# Designing an antibody Fv against a VOC domain protein

The target was a VOC domain-containing protein from Actinomycetota, possibly a single domain of a longer chain.

Target sequence: MRLRQIVIDSNDPGRLVRFWAELLGAEPVHRELGWAHVDTPGGVRMSFQPVPERKDVKNRLHLDFEADDIEAAVVRAVSLGASREGVVVTDGQGSFQVMRDPEGNEFCFVH

Starting Fv: VH: EVQLVQSGAEVKKPGASVKVSCKASGYTFTRYYMYWVRQAPGQGLEWIGEIEPSNGETNFNEKFKSRATLTVDTSTSTAYLELSSLRSEDTAVYYCARLSSASYWGQGTLVTVSS VL: DIQMTQSPSSLSASVGDRVTITCKASQNIRNNVAWFQQKPGKAPKGLIRSTNKLESGVPSRFSGSGSGTDFTLTISSLQPEDFATYYCQQYNGYGSTFGQGTKVEIK

The two are predicted to dock like this:
């Protein structure tokens, strides 16, 4: 078997797909009933499924995006509607910055 | 002003094929799936399949998968449905549609299959 | 294969009546339901998406509700222009299924 796609539940897939498409430099694709997706440069599809429930707990699956310049990535992501959580943390394995997308989903920039 | 304009009515004999076109305008064609739906006389709506115009990826109702082909020409913003091995039961109005945050339908194409 | 079962298959009602049409999915589809109106000889027209979100230009007398497997379209005060057939639809990201339709006749 192989990983076909990651499906992200969303209250507004059209808005969320535009955020991720712009952040990743990819084109948004809109589908029936508000479904949408973006094909990431790494070859993984991110799909957005409309759901009525809002996010109210921390993500149990967490996406990490490699960034050569974490602070530049943060500035760009914030300009597109994300928010940063905390500060860049650096340890023996590298650096990371926790982010939230426009619907509050946690993800990281890592280096 | 999204518009979907379909080709004209067709009359076919059993065993033939038909190709229906759907020309899209008023939006970025490659950013939206195109859907195909049919409706036999006096019957309900039946989903045929869908296509992603940017890469040609398709999904089909299993009923049609062996006989239906969906294609696009992105240079003319036109989608095509081809249905082969036609039977009298394939007599229907065939619609293209863009069904995302808002719904847009073509005017329909009547395909009549009769001996 | 997700089946959508609509009821009733037809109904008659008077102008001003509250009309309720139901749709039952064969499995949990969360809120992934749309409703369409179709008048004779015309293409379908979208009314509601995501169970309860009205499409632009749709009169507020139309509303939708439900979750999981049971969904409802309501017309709060039936108007003469609401004579039509109504369809529910689900979309699971890979395919779509329509209900069989409900014909609304105005008396």
């Amino acid at each position: 078997m192989r990983l076909r796609q990651i499906v992200i539940d969303s209250n507004d897939p059209g808005r969320l797909v535009r955020f991720w498409a712009e952040l990743l430099g990819a084109e948004p694709v809109h589908r029936e009933l508000g479904w949408a997706h973006v094909d990431t440069p790494g070859g993984v599809r991110m799909s957005f499924q409309p759901v009525p429930e809002r996010k109210d707990v921390k993500n149990r699956l967490h996406l990490d995006f490699e960034a050569d310049d974490i602070e530049a990535a943060v500035v760009r992501a914030v300009s597109l509607g994300a928010s940063r959580e905390g500060v860049v943390v650096t340890d023996g394995q590298g650096s990371f910055q926790v982010m939230r997308d426009p619907e509050g989903n946690e993800f990281c920039f890592v280096h | 002003e999204v518009q979907l304009v379909q080709s004209g009515a067709e009359v076919k004999k059993p065993g033939a094929s038909v190709k229906v076109s759907c020309k899209a305008s008023g939006y970025t064609f490659t950013r939206y799936y195109m859907y195909w739906v049919r409706q036999a006389p006096g019957q309900g709506l039946e989903w045929i399949g869908e296509i992603e115009p940017s890469n040609g990826e398709t999904n089909f109702n299993e009923k049609f998968k062996s006989r239906a082909t969906l294609t696009v020409d992105t240079s003319t913003s036109t989608a095509y449905l081809e249905l082969s091995s036609l039977r009298s039961e394939d007599t229907a109005v065939y619609y293209c549609a863009r069904l995302s945050s808002a719904s847009y339908w073509g005017q329909g194409t009547l395909v009549t299959v009769s001996s | 294969d997700i089946q959508m079962t609509q009821s009733p298959s037809s109904l008659s009602a008077s102008v001003g009546d509250r009309v309720t049409i139901t749709c039952k999915a064969s499995q949990n589809i969360r809120n992934n339901v749309a409703w369409f109106q179709q008048k004779p000889g015309k293409a379908p027209k979208g009314l509601i998406r995501s169970t309860n979100k009205l499409e632009s230009g749709v009169p507020s007398r139309f509303s939708g509700s439900g979750s999981g497997t049971d969904f409802t379209l309501t017309i709060s005060s039936l108007q003469p222009e609401d004579f039509a057939t109504y369809y529910c639809q689900q979309y699971n990201g890979y395919g779509s299924t329509f209900g069989q339709g409900t014909k609304v006749e105005i008396k």

The site centred on the target's Glu27 to His37, an exposed stretch where charged Arg31 and Glu32 sat beside hydrophobic Leu33 and Trp35. Residues are numbered sequentially along each chain, not by an antibody scheme. All structures and binding effects here were computed rather than measured. Each round edited the best design so far, called the reference.

## The heavy-chain loops and their light-chain neighbours

Round 1 combined heavy T30D and N55M. Thr30 had grazed target Val29, and Asn55 had grazed target Asp39 and Arg45. The pair was likely a large setback and was dropped. No reliable pose emerged, and such faint original contacts did not explain why.

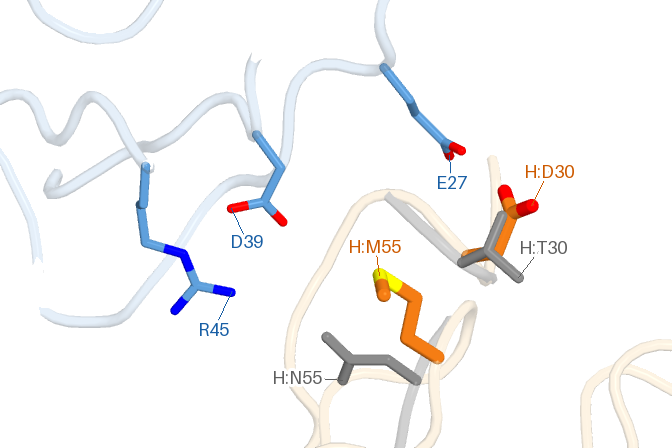
Heavy T30D and N55M with target Glu27, Asp39 and Arg45; old side chains are gray, new ones orange and target residues blue. Here and below, any dashes link polar atoms that lie close in one sampled model; the text follows the consensus of the predictions, so the two can differ.

Round 2 tried heavy Y35F. Tyr35 had rested against target Glu32 and hydrogen-bonded to its backbone. The computed verdict was neutral, and the reference stood. Phe kept the packing but lost that bond, while heavy Leu99 and light Tyr91 also lost hydrogen bonds. The hydroxyl appeared dispensable.

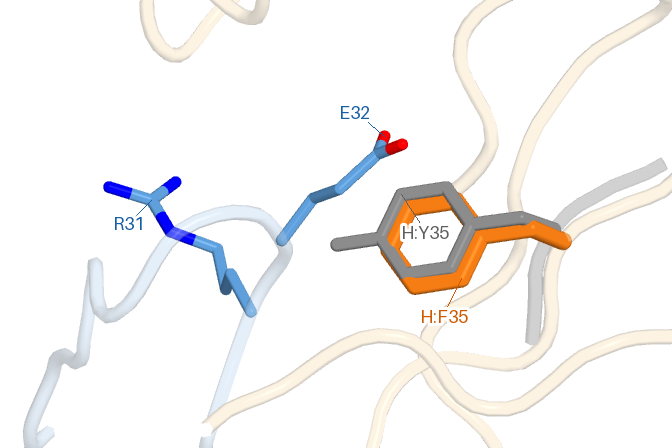
Heavy Y35F with target Arg31 and Glu32.

Round 3 paired heavy S100F with light N31S. Ser100 had only skimmed target His30 through Gly34, while Asn31 had packed against target Val51 and Pro52. In the model, the pair made the binder stickier, and it became the reference. Phe100 lay against target Gly14, His30, Gly34 and Trp35, with a backbone hydrogen bond to Gly34. Light Ser31 made little contact, but neighbouring Asn32 gained a bond to target Gln49. The ring plausibly filled unused space, though neither edit was tested alone.

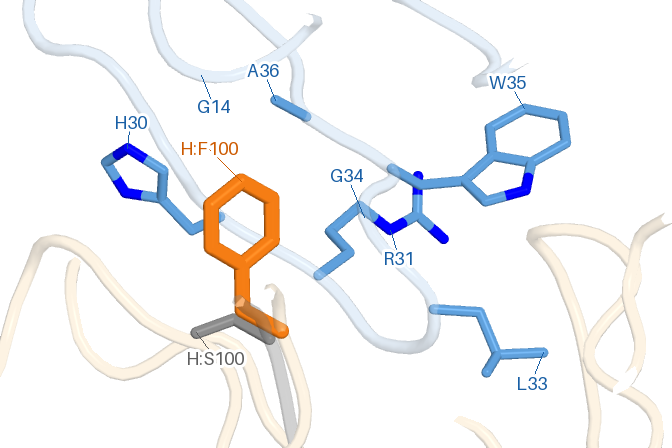
Heavy S100F with target Gly14, His30, Gly34 and Trp35.

Round 4 combined heavy L99I and light S96R. Leu99 had packed against target Glu32 and made backbone hydrogen bonds with it and Leu33; Ser96 had brushed Glu32. The edits were likely a severe setback and were discarded. The complex could not be modelled with confidence. Isoleucine's branch near the backbone or arginine's bulk might have crowded the space around Glu32.

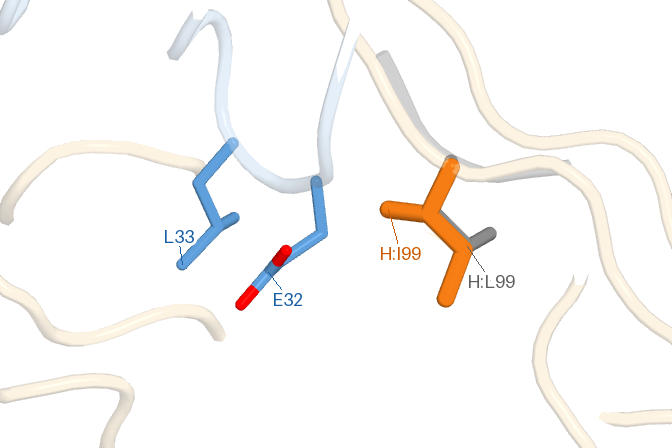
Heavy L99I with target Glu32 and Leu33.

Round 5 tried heavy Y32S and F100T. Both rings had touched target His30, and Phe100 had also reached Gly14, Gly34 and Trp35. The verdict was a large predicted loss, and neither edit was kept. No dependable pose remained, perhaps because two small polar residues could not replace the aromatic surface around His30.

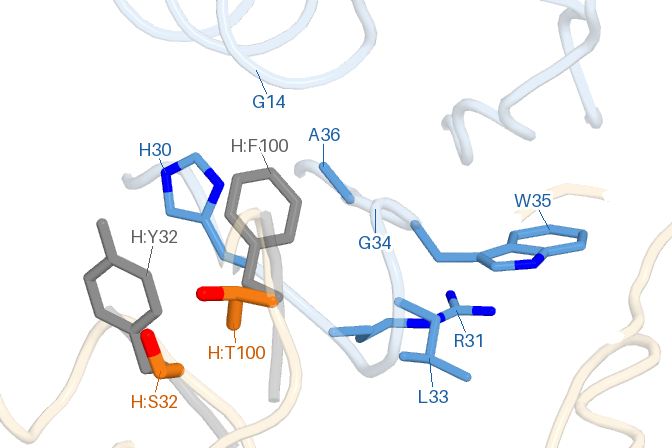
Heavy Y32S and F100T with target Gly14, His30, Gly34 and Trp35.

Round 6 combined heavy Y32G and Y33D. Tyr32 had leaned on target His30, while Tyr33 had covered target Val29, Arg31 and His37 and bonded backbone to backbone with His30. The modelled binder became far less sticky, so the reference stayed. Its placement was uncertain, but removing adjacent rings probably stripped away much of the first heavy loop's grip.

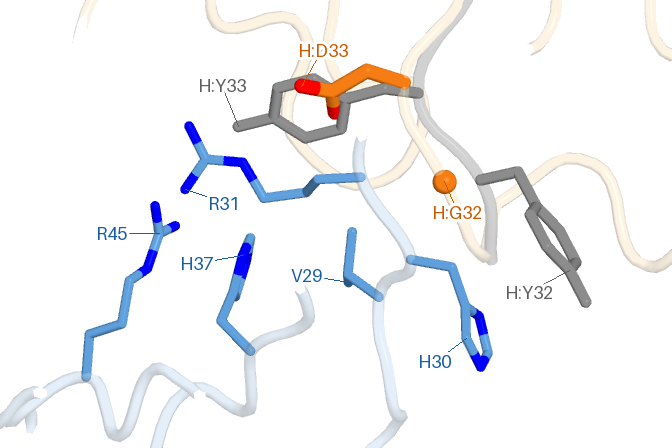
Heavy Y32G and Y33D, laid onto the earlier design's pose, with target Val29, His30, Arg31 and His37.

## Around target Arg31 and Pro50

Round 7 paired heavy S54G with light G93P. Ser54 had made no lasting target contact, and the backbone of Gly93 had hydrogen-bonded to target Arg31. The pair was likely an improvement and was carried forward. Gly54 also made no steady contact, whereas Pro93 kept the bond and added packing against target Trp35. Heavy Glu50 gained a salt bridge to Arg31, and light Ser31 and Ser50 bonded to the backbones of target Pro50 and Leu33, respectively. Proline may have stiffened its loop, although a contribution from Gly54 could not be excluded.

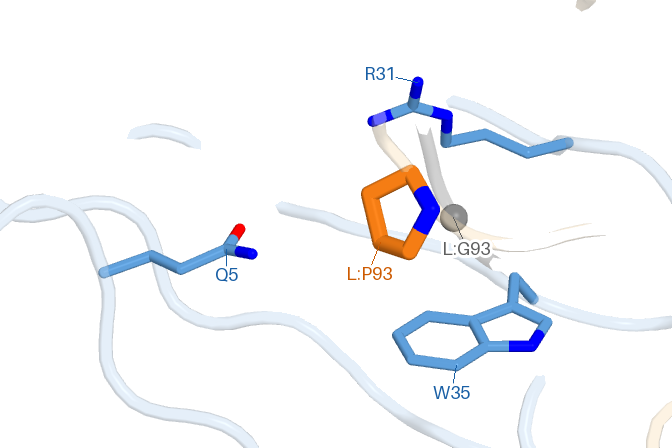
Light G93P with target Gln5, Arg31 and Trp35.

Round 8 combined heavy E50R and light S31N. Glu50 had formed the salt bridge with target Arg31, and Ser31 the bond to target Pro50. The computed verdict was a large loss, and both were set aside. Arg50 paired with target Glu32 instead, Asn31 hardly reached Pro50, and light Arg30 lost its salt bridges to target Asp9 and Glu53. The new charge pair apparently did not make up for those losses, and Arg50 may also have repelled target Arg31.

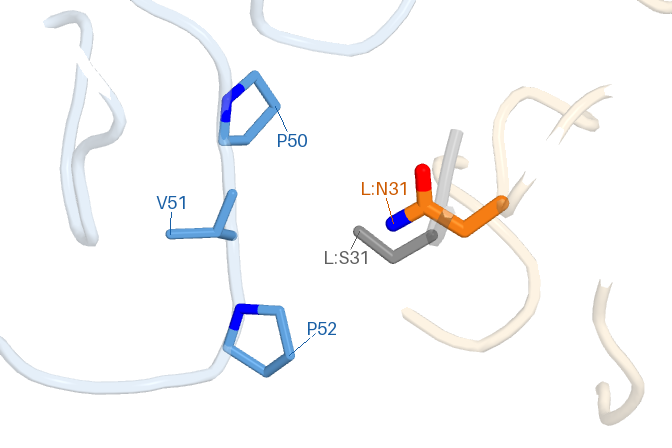
Light S31N with target Pro50, Val51 and Pro52.

Round 9 tried heavy Y32H and light S31L. Tyr32 had packed against target His30, and Ser31 had bonded to the target's Pro50 backbone. The edits left the binder less sticky in the prediction and were not retained. His32 kept the packing and added a hydrogen bond to His30, but heavy Arg31 lost one to that residue. Leu31 traded its polar contact for packing against target Pro52. Leucine's inability to replace serine's side-chain bond was one possible cause.

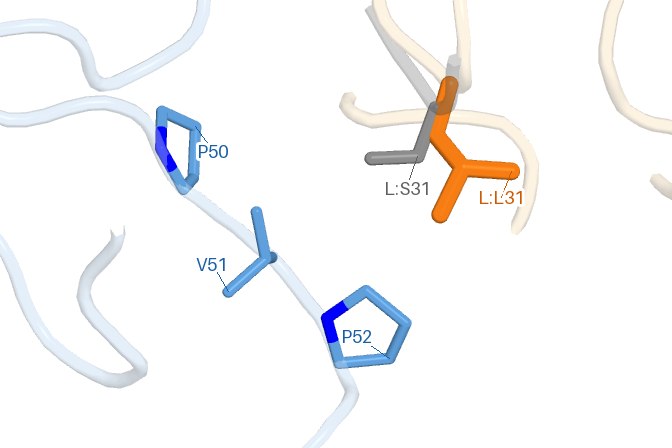
Light S31L with target Pro50, Val51 and Pro52.

## The surface from target Val29 to His37

Round 10 tested heavy Y33D alone. Tyr33 had spanned target Val29, Arg31 and His37. The edit was likely a setback, and tyrosine stayed. Asp33 kept the backbone bond with target His30 and formed a salt bridge with Arg31, but no longer touched Val29 or His37. Broad ring contact seemed worth more than an added charge pair, since aspartate is costly to remove from water.

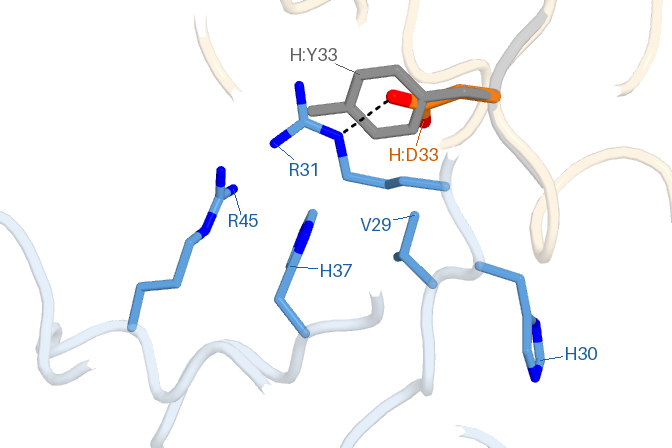
Heavy Y33D with target Val29, His30, Arg31 and His37.

Round 11 combined the reversions heavy F100S and light P93G. Phe100 had covered target His30, Gly34 and Trp35; Pro93 had touched Trp35 and bonded to target Arg31. The verdict was a predicted loss, so the reference held. Both small replacements merely brushed the target, and heavy Glu50 lost its salt bridge to Arg31. This supported a role for packing around Trp35 without separating the two positions.

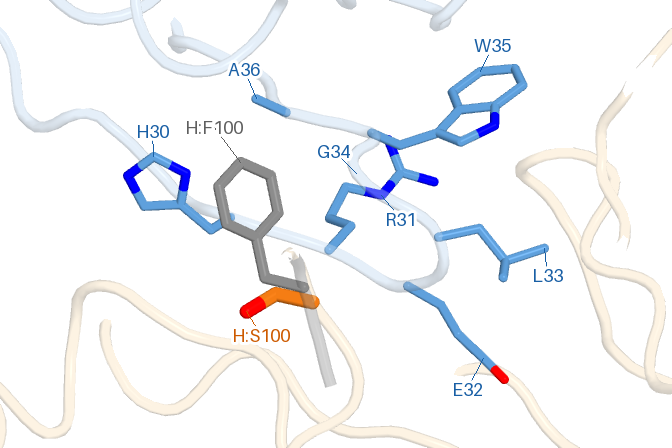
Heavy F100S with target His30, Gly34 and Trp35.

Round 12 isolated heavy Y32S, at the ring lying against target His30. The modelled binder was less sticky, and the edit was dropped. Ser32 scarcely reached His30, and heavy Arg31 lost a hydrogen bond to it, as it had in round 9. Tyrosine probably both covered His30 and helped position its own loop.

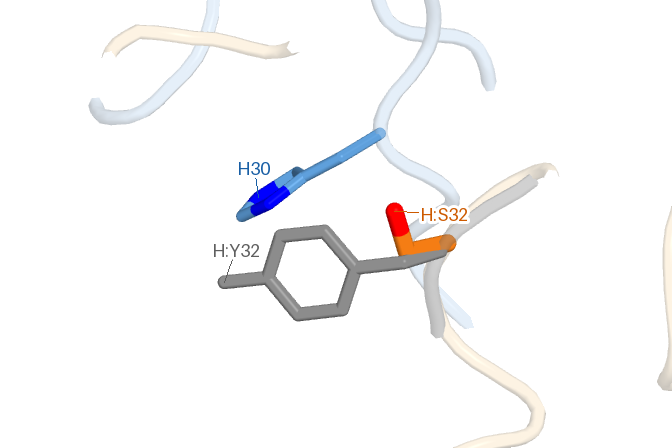
Heavy Y32S with target His30.

## Target Glu32, Leu33 and the third loops

Round 13 tried heavy L99Y. In the reference, Leu99 had packed against target Glu32 and bonded to its backbone. The edit was likely an improvement and gave a new reference. Tyr99 moved both kinds of contact to target Leu33. Heavy Tyr33 gained a hydrogen bond to target Arg31 and framework heavy Trp47 gained one to Glu32, while heavy Tyr35 and light Ser50 lost theirs to the target backbone. The ring may have suited hydrophobic Leu33 while leaving Glu32 room for a new polar partner.

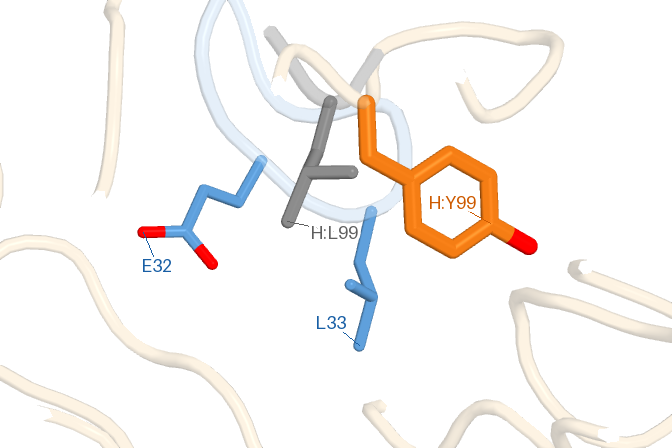
Heavy L99Y with target Glu32 and Leu33.

Round 14 combined light K53I and Y91E. Lys53 had bonded to the backbone of target Asn11. Tyr91 had hydrogen-bonded to target Arg31 and packed against it, Glu32, Leu33 and Trp35. The computed verdict was a large loss, and neither edit survived. Ile53 made no steady contact. Glu91 formed a salt bridge with Arg31 but lost Trp35 and sat close to Glu32, which lost its bond to heavy Trp47. Charge repulsion and reduced packing were plausible causes, alongside the missing lysine bond.

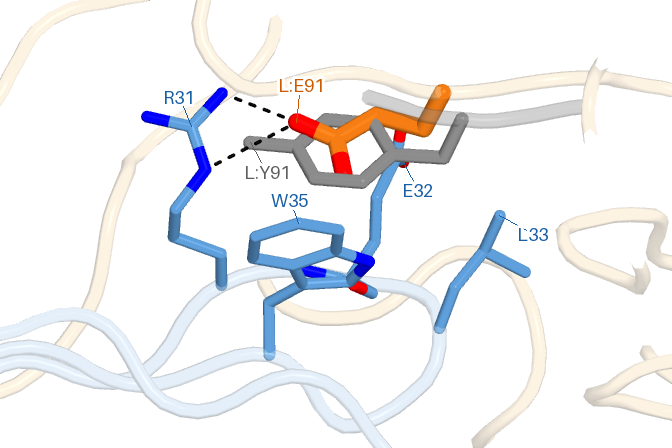
Light Y91E with target Arg31, Glu32, Leu33 and Trp35.

Round 15 tested light P93E. Pro93 had rested on target Trp35, with its backbone bonded to target Arg31. The edit made the binder far less sticky in the model and was discarded. Glu93 kept the backbone bond and gained a hydrogen bond to target Gln5, but gave up Trp35. Neighbouring light Tyr94 lost its contacts with target Arg4 and Gln5, suggesting that glutamate had disturbed the loop.

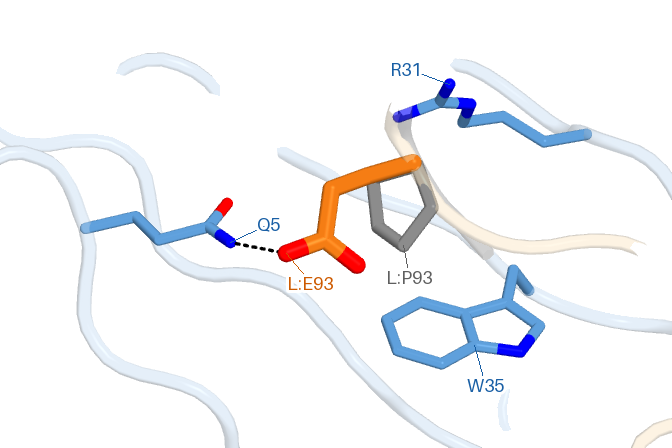
Light P93E with target Gln5, Arg31 and Trp35.

## The interface as a whole

The best design came from round 13 and carried heavy S54G, L99Y and S100F with light N31S and G93P. It was predicted to bind far better than the starting Fv, with a confidently modelled interface.

Final Fv: VH: EVQLVQSGAEVKKPGASVKVSCKASGYTFTRYYMYWVRQAPGQGLEWIGEIEPGNGETNFNEKFKSRATLTVDTSTSTAYLELSSLRSEDTAVYYCARYFSASYWGQGTLVTVSS VL: DIQMTQSPSSLSASVGDRVTITCKASQNIRSNVAWFQQKPGKAPKGLIRSTNKLESGVPSRFSGSGSGTDFTLTISSLQPEDFATYYCQQYNPYGSTFGQGTKVEIK

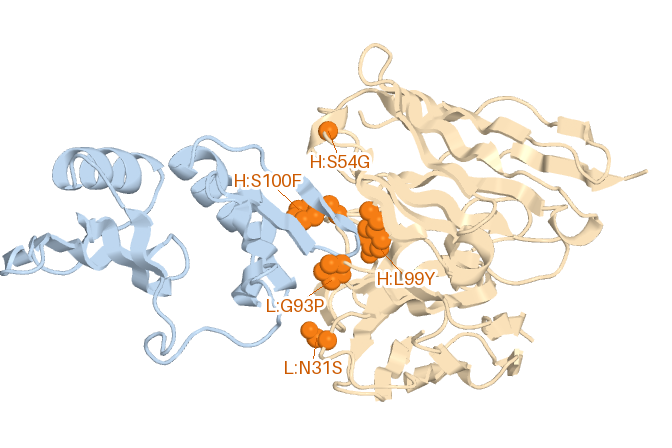
The final complex, with the target pale blue, the binder pale orange and side chains that differ from the start as orange spheres.

The predictions favored rings along the target's Val29 to His37 stretch. Single edits supported heavy Tyr32 against His30, heavy Tyr33 across Val29, Arg31 and His37, heavy Tyr99 against Leu33, and light Pro93 against Trp35. Heavy Phe100 and light Tyr91 also packed broadly, though their evidence came from paired edits. At heavy position 35, Phe served about as well as Tyr.

Among polar contacts, paired edits pointed toward an acid at heavy position 50 for target Arg31 and a small hydrogen-bonding residue at light position 31 for target Pro50. Salt bridges from heavy Arg31 to target Glu27, heavy Glu52 and Glu57 to target Arg45, and light Arg30 to target Asp9 framed the site, but those positions were never edited.

The predictions argued against shrinking the central rings or replacing them with acids. Every design that introduced a charged side chain fared worse, even when it formed a new salt bridge. What they favored on this target was close ring packing, with backbone hydrogen bonds and existing charge pairs preserved around it.